Changing an antibody at the surface of a ferredoxin

The target is a bacterial 2Fe-2S ferredoxin: MPHIKFLNNGEESCIHADTGSTVMSVATMNNVNGIVAECGGGCSCATCHVYVEGGWFDKLEPAAPEELELLEFLEGVQPNSRLSCQIAMDTELDGLTVSVPPQQG

The starting antibody Fv is: VH: EVQLQESGPSLVKPSQTLSLTCSVTGVSSTIYRRNWIRKFPGNKFEYMGYIRIYEDIYYNPSLKSRISFTRDTSKNQFYLKLNSVTTEDTATYYCAIKADQIWGAGTTVTVSS VL: DVVMTQSPVSLPVSLGDQASISCRSSQSVLDSNGNNLLHWFLQKPGQSPKLLIYKASNRASGVPDRFSGSGSGTDFTFKISRVEAEDLGVYFCFQSVEDSYTFGGGTKLEIK

Predicted starting complex, target first:
Amino acid sequence: MPHIKFLNNGEESCIHADTGSTVMSVATMNNVNGIVAECGGGCSCATCHVYVEGGWFDKLEPAAPEELELLEFLEGVQPNSRLSCQIAMDTELDGLTVSVPPQQG
Amino acid sequence: EVQLQESGPSLVKPSQTLSLTCSVTGVSSTIYRRNWIRKFPGNKFEYMGYIRIYEDIYYNPSLKSRISFTRDTSKNQFYLKLNSVTTEDTATYYCAIKADQIWGAGTTVTVSS
Amino acid sequence: DVVMTQSPVSLPVSLGDQASISCRSSQSVLDSNGNNLLHWFLQKPGQSPKLLIYKASNRASGVPDRFSGSGSGTDFTFKISRVEAEDLGVYFCFQSVEDSYTFGGGTKLEIK
């Protein structure tokens, strides 16, 4: 059963994630602080920014050009940055670990 | 503080290769589109192209036969080579990242015999 | 090639005036998501270009609200509601649609 680890401000949450759910939807449904999701996952407002931790970044599908463009406008972007609304869970991503940036935007 | 600095020769002879380096400090450049732009005498800008993550590289079609981009992630640098230069390549060359919000100061390259 | 045409080439103003700059593209700069990939830059003498407006109407970080952009498709306008001395320089439009990246010829904003 896939799970996501959220690292947020020194706290760790390990949350069950249905296959096909986005990292953002799991976070918002489980009240993970710091993921605002103002646009509801439409990839238009970039309020679902996360850092993909460990070796997980390279296991994700490459970010689409639209996602990369939005990331360019954010503060605090790192080489392991993604928009969590663009990461869909499956069994191959069981144990995916993300951290929440101190500020969205 | 994020800063970009272009470096390379200020004078290049016709038919030679122009090589420029963009050095980035204050942020890792890897996730950003890393752009090269030049400004000709007379205030005309030309977008030369970019290098991006996932080996996504764009060259301006007018330069495609003569230009190449590379990078070195460990040095936080990216590079421009322009082959077979002529006096028409005399310009100020800029690098830019972060959706073209952050530019280097520019380096002026004169192509002359 | 997408050709960007700016007008006017030179725009003399008095401080406090409104300024308006036009940019027209030879092809639509609207992307498949409905975004107008048209941006506005200012370059002051001896300085690097500075992004002011991106995607036609969005102010970049730290840009005063007296700067605005509007338009869609092929016709775009950049406005300064009240010109200040620090606004003087050359303004450029730039489009980035579908692996086509071109600048306008520039508009010099200068004091009468």

Heavy and light chain residues are marked H: and L: and numbered sequentially along each chain; unprefixed residues are the target's. The site is a helix bearing acidic Glu66, Glu69 and Glu72 and hydrophobic Leu68 and Phe73, with loops on either side. All structures and binding outcomes here are computed, and none has been measured.

Q: Design 1 changes H:Ile31 to Leu, H:Ile53 to Gln and H:Lys98 to Arg. Originally, H:Ile31 rests on Val77, H:Ile53 lies against Phe57 and Leu68, and H:Lys98 hydrogen-bonds to the Leu74 backbone. Is this a gain-of-binding variant?

A: No, predicted binding falls sharply, and the starting design stays. No reliable pose emerges, so new contacts are unknown. Arginine's broader tip may fit the backbone poorly, but no change is tested alone.

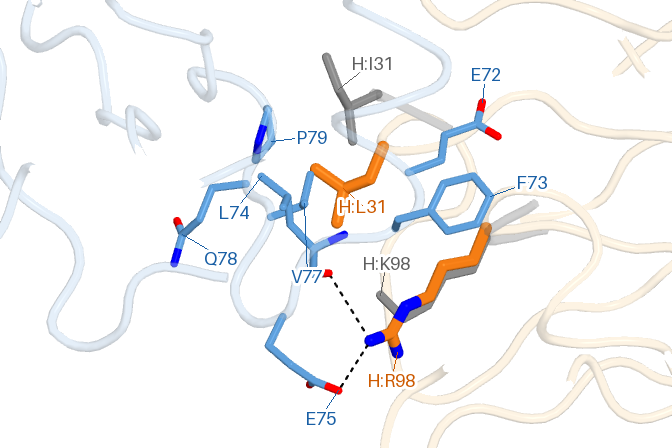
H:Lys98 to Arg and H:Ile31 to Leu near Leu74 and Val77, with old side chains gray, new ones orange and target residues blue. Dashes in these pictures mark polar contacts in a single prediction; only those that persist from model to model count as bonds in the text.

Q: Design 2 changes H:Arg52 to Met, H:Ala99 to Met and framework L:Tyr54 to Arg. H:Arg52 touches Leu68 and salt-bridges Glu69, H:Ala99's backbone bonds to Glu72, and both H:Ala99 and L:Tyr54 contact Phe73. Favourable or unfavourable?

A: Strongly unfavourable in the prediction. Methionine cannot form a salt bridge, and Phe73 loses an aromatic neighbour; either could matter.

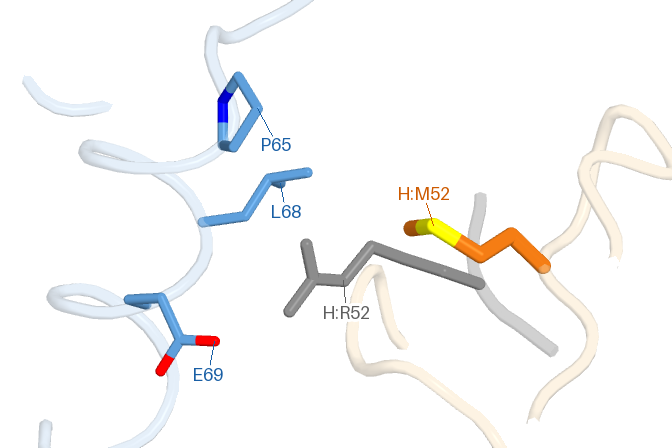
H:Arg52 to Met beside Leu68 and Glu69.

Q: Design 3 changes H:Tyr32 to Asn, H:Tyr54 to Phe and L:Tyr54 to Ile. H:Tyr32 leans on Glu72, H:Tyr54 covers Pro62 and Ala63 and bonds to the latter's backbone, and L:Tyr54 meets Phe73. What happens to affinity?

A: Predicted affinity drops steeply. Losing two rings and H:Tyr54's hydroxyl plausibly costs both packing and hydrogen bonding.

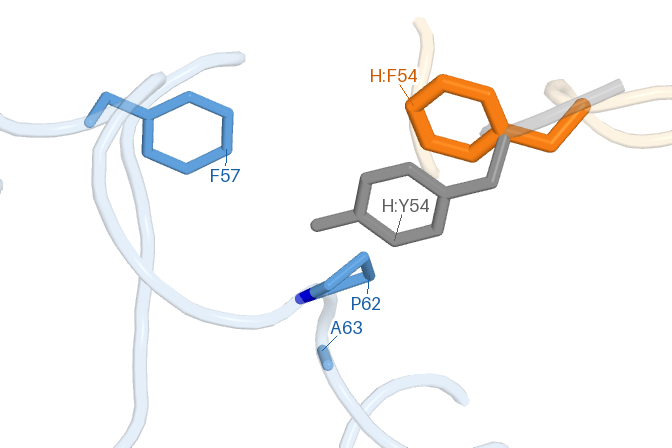
H:Tyr54 to Phe near Pro62 and Ala63.

Q: Design 4 changes H:Arg33 to Ser, H:Arg52 to Tyr and H:Ile53 to Gln. Both arginines pair with Glu69, H:Arg33's backbone bonds to Glu72, and H:Ile53 contacts Phe57 and Leu68. Does this weaken or strengthen binding?

A: It greatly weakens modelled binding. Glu69 loses both positive partners, a likely penalty on this acidic helix.

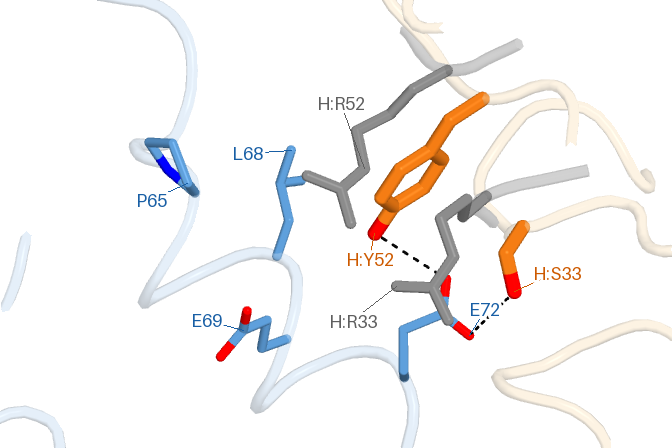
H:Arg52 to Tyr and H:Arg33 to Ser around Glu69 and Glu72.

Q: Design 5 changes H:Val27 to Met, H:Tyr54 to Gln and L:Asn33 to Asp. H:Val27 grazes Val77, H:Tyr54 covers Pro62 and Ala63, and L:Asn33 brushes Glu66. Should these enter affinity maturation?

A: No, they are expected to undermine binding badly. Aspartate may repel Glu66, and glutamine lacks a ring to lay against proline.

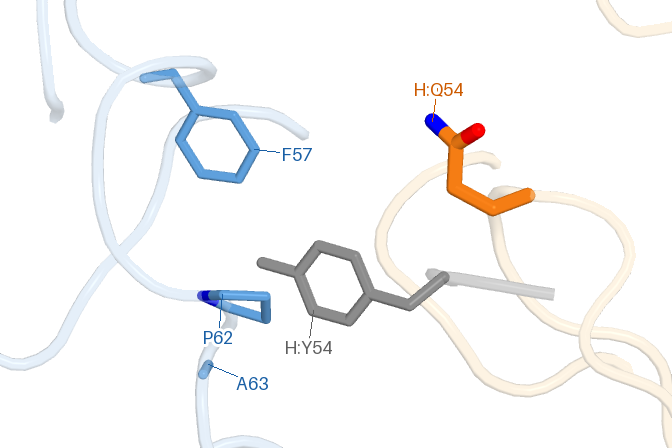
H:Tyr54 to Gln beside Pro62 and Ala63.

Q: Design 6 changes H:Ser28 to Ile, H:Tyr32 to Asp and L:Tyr54 to Arg, at positions touching Pro79, Glu72 and Phe73 respectively. Does it gain binding?

A: No, the computed loss is large. Aspartate would put like charge beside Glu72, and Phe73 again loses its tyrosine.

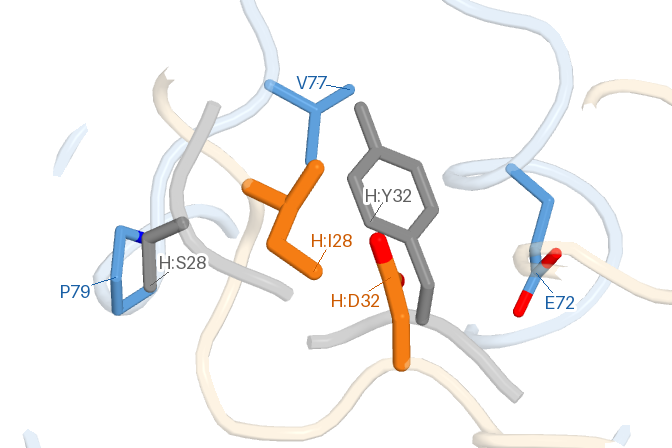
H:Tyr32 to Asp and H:Ser28 to Ile near Glu72 and Pro79.

Q: Design 7 changes H:Ile31 to Gly and both H:Tyr54 and L:Tyr54 to Phe. The originals contact Val77, the Pro62–Ala63 loop and Phe73 respectively. Is this favourable?

A: It is predicted to be highly unfavourable. The rings survive, so the missing hydroxyls or glycine's flexibility and lack of packing may be responsible.

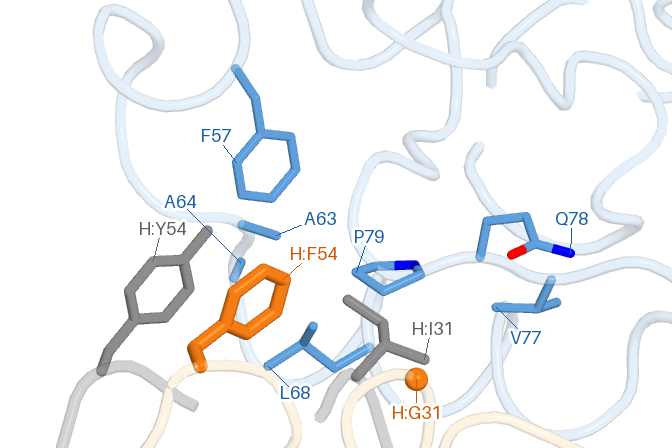
H:Tyr54 to Phe and H:Ile31 to Gly near Ala63 and Val77.

Q: Design 8 changes H:Ile31 to Leu, H:Arg33 to Ala and H:Gln101 to Ser. H:Ile31 meets Val77, H:Arg33 engages Glu69 and Glu72, and H:Gln101 lies against Phe73. What does this do to affinity?

A: It cuts predicted affinity severely. Alanine cannot pair with Glu69, and serine may be too short to reach the target.

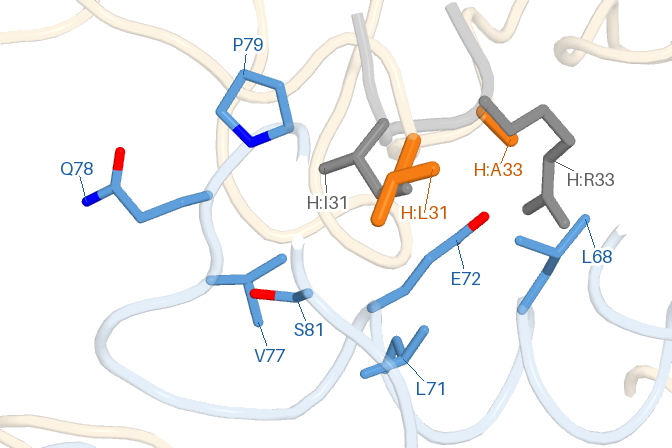
H:Ile31 to Leu and H:Arg33 to Ala near Val77 and Glu72.

Q: Design 9 changes H:Tyr32 to Trp, H:Lys98 to His and H:Ala99 to Ser. H:Tyr32 touches Glu72, H:Lys98 bonds to Leu74's backbone, and H:Ala99 contacts Glu72 and Phe73. Weaker or stronger?

A: Much weaker, as modelled. Histidine lacks lysine's reach and dependable charge, while tryptophan may crowd Glu72.

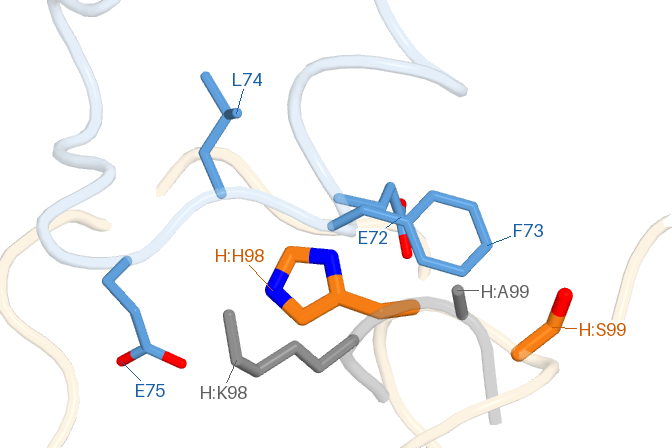
H:Lys98 to His and H:Ala99 to Ser beside Glu72, Phe73 and Leu74.

Q: Design 10 changes H:Tyr32 to Phe, H:Arg52 to Ser and H:Ala99 to Leu. H:Tyr32 and H:Ala99 adjoin Glu72, while H:Arg52 contacts Leu68 and Glu69. Are these worth carrying forward?

A: No, predicted binding suffers heavily. A salt bridge goes unreplaced, and leucine may not fit where alanine sits close to the helix.

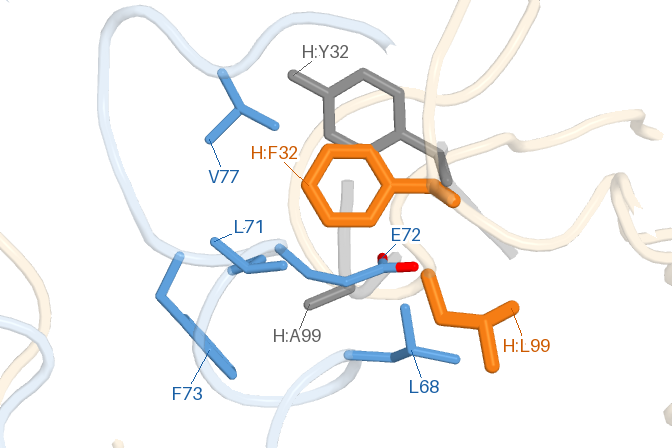
H:Tyr32 to Phe and H:Ala99 to Leu around Glu72 and Phe73.

Q: Design 11 changes H:Val27 to Ile, H:Ile53 to Leu and H:Tyr54 to Gln. The originals respectively skim Val77, contact Phe57 and Leu68, and cover Pro62 and Ala63. Is binding gained?

A: No, a major loss is predicted. The first two changes are conservative, which casts suspicion on losing the tyrosine without proving it.

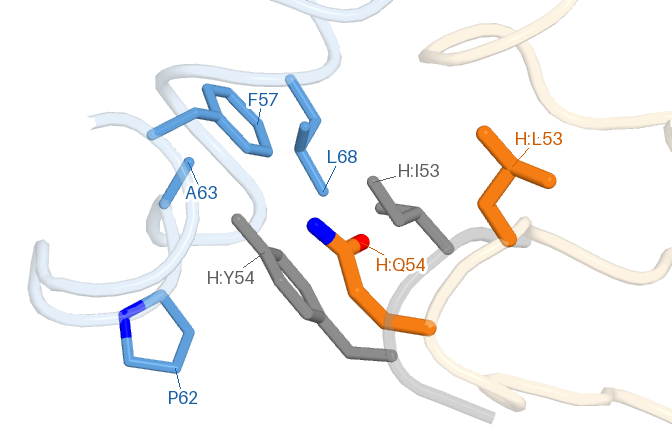
H:Tyr54 to Gln and H:Ile53 to Leu near Phe57, Pro62 and Leu68.

Q: Design 12 changes H:Arg52 to Lys, H:Ile53 to Glu and H:Ala99 to Lys. H:Arg52 pairs with Glu69, H:Ile53 rests on Phe57 and Leu68, and H:Ala99 meets Glu72 and Phe73. Favourable or unfavourable?

A: Very unfavourable, by computation. Charge is kept at H:52, but the other changes push charges against hydrophobic residues, which may be costly.

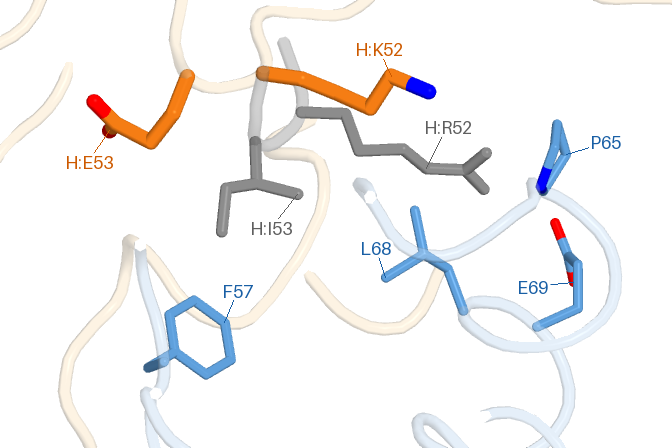
H:Arg52 to Lys and H:Ile53 to Glu near Phe57, Leu68 and Glu69.

Q: Design 13 changes H:Ile31 to Leu, H:Ile53 to Gln and L:Asn33 to Leu. H:Ile31 touches Val77, H:Ile53 contacts Phe57 and Leu68, and L:Asn33 barely reaches Glu66. How does affinity respond?

A: Predicted affinity rises, making this the best design so far, and all three changes are kept. The pose shifts: H:Leu31 meets Gln78 and Pro79, H:Gln53 keeps Leu68, and L:Leu33 packs against Glu66 and Gln86. H:Lys98 and H:Ala99 add contacts with Glu72, H:Tyr54 trades Ala63 for Leu68, and H:Ser28 leaves Pro79.

Design 1 shares both heavy chain changes, so the difference lies in gaining L:Leu33, retaining H:Lys98, or both. Leucine may supply packing that the smaller, polar asparagine cannot.

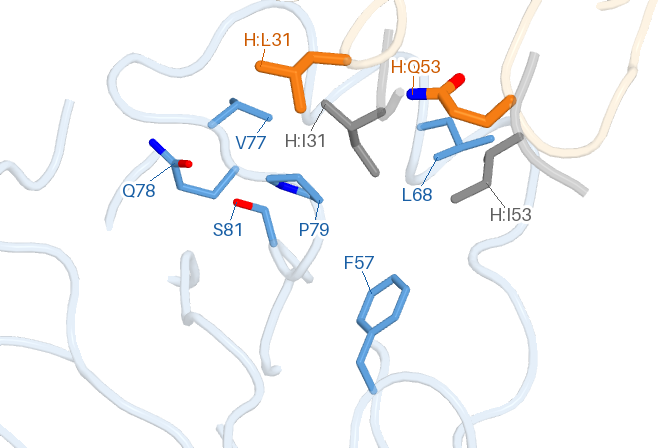
H:Ile31 to Leu and H:Ile53 to Gln near Leu68, Gln78 and Pro79.

Q: Design 14, built on design 13, changes H:Lys98 to Arg, H:Gln101 to Ser and L:Tyr101 to Arg. H:Lys98 bonds to the backbones of Glu72 and Leu74, H:Gln101 bonds to that of Glu72, and L:Tyr101 has no consistent contact. Does binding weaken or strengthen?

A: It weakens drastically in the model, without a dependable pose, and design 13 stays. The heavy chain changes may disturb hydrogen bonds that need precise reach.

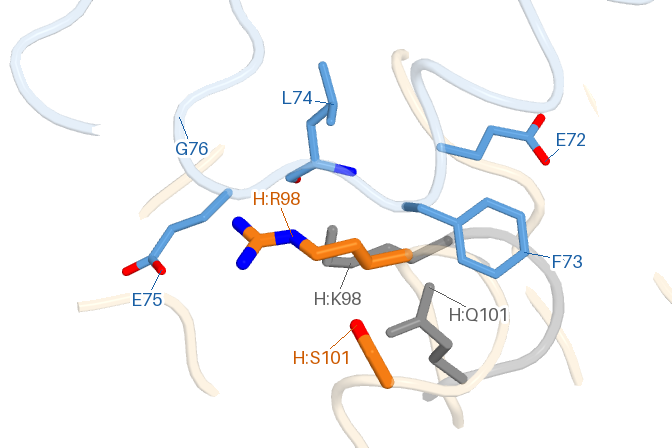
H:Lys98 to Arg and H:Gln101 to Ser beside Glu72 and Leu74.

Q: Design 15 changes H:Arg33 to Lys, H:Tyr54 to Val and L:Lys55 to Arg. H:Arg33 engages Glu69 and Glu72, H:Tyr54 covers Pro62 and Leu68, and L:Lys55 touches Phe73 and bonds to Ser44's backbone. Should these advance?

A: No, expected binding is far below design 13's. Charges are preserved, so altered hydrogen-bond geometry or the lost ring may be the cause.

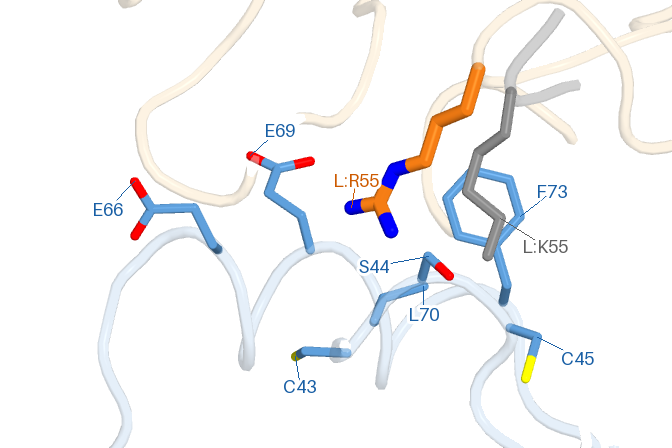
L:Lys55 to Arg near Ser44 and Phe73.

Q: Design 16 changes L:Asp31 to Asn, L:Leu37 to Met and L:Tyr101 to Arg. L:Asp31 grazes Glu66, L:Leu37 lies against Glu69, and L:Tyr101 makes no lasting contact. Is this a gain-of-binding variant?

A: Yes, it is predicted to bind better than design 13, and the changes are kept. L:Asn31 still only grazes Glu66, L:Met37 adds Leu70 to its contacts, and L:Arg101 salt-bridges Glu69, while H:Arg52 releases Glu69 and Leu68. Less negative charge and wider packing may both help, though no change is isolated. L:Arg101 is also in design 14, which points to the heavy chain changes for that loss.

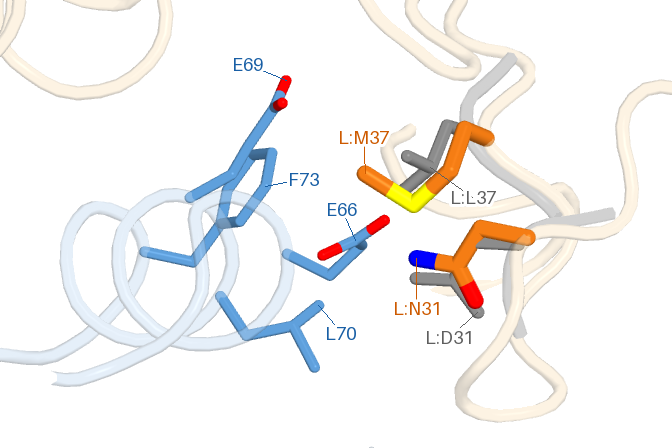
L:Leu37 to Met and L:Asp31 to Asn near Glu66, Glu69 and Leu70.

Design 16 is the best overall, predicted to bind far better than the start, with moderate confidence in its interface: VH: EVQLQESGPSLVKPSQTLSLTCSVTGVSSTLYRRNWIRKFPGNKFEYMGYIRQYEDIYYNPSLKSRISFTRDTSKNQFYLKLNSVTTEDTATYYCAIKADQIWGAGTTVTVSS VL: DVVMTQSPVSLPVSLGDQASISCRSSQSVLNSLGNNMLHWFLQKPGQSPKLLIYKASNRASGVPDRFSGSGSGTDFTFKISRVEAEDLGVYFCFQSVEDSRTFGGGTKLEIK

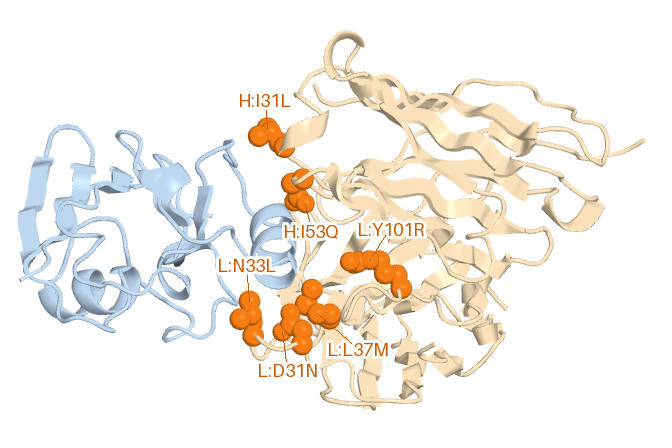
The final complex, with the target pale blue, the binder pale orange and side chains differing from the start as orange spheres.

The predictions favour positive partners for Glu69, here H:Arg33 and L:Arg101, and hydrogen bonds around Glu72 and Leu74 from H:Arg33, H:Gln53, H:Lys98, small H:Ala99 and H:Gln101. They favour tyrosines at H:32 against Glu72, H:54 against Pro62 and Leu68, and L:54 against Phe73. Aliphatic side chains suit the rest: L:Leu33 and L:Met37 at Leu70, and H:Leu31 at Pro79, while L:Asn35 and L:Lys55 bond to the backbone of Cys43 and Ser44.

They disfavour adding acidic residues, leaving Glu69's partners unreplaced, enlarging H:Ala99, and replacing those three tyrosines, H:Arg33 or H:Lys98, even conservatively. Because changes always come in groups, each preference remains an inference.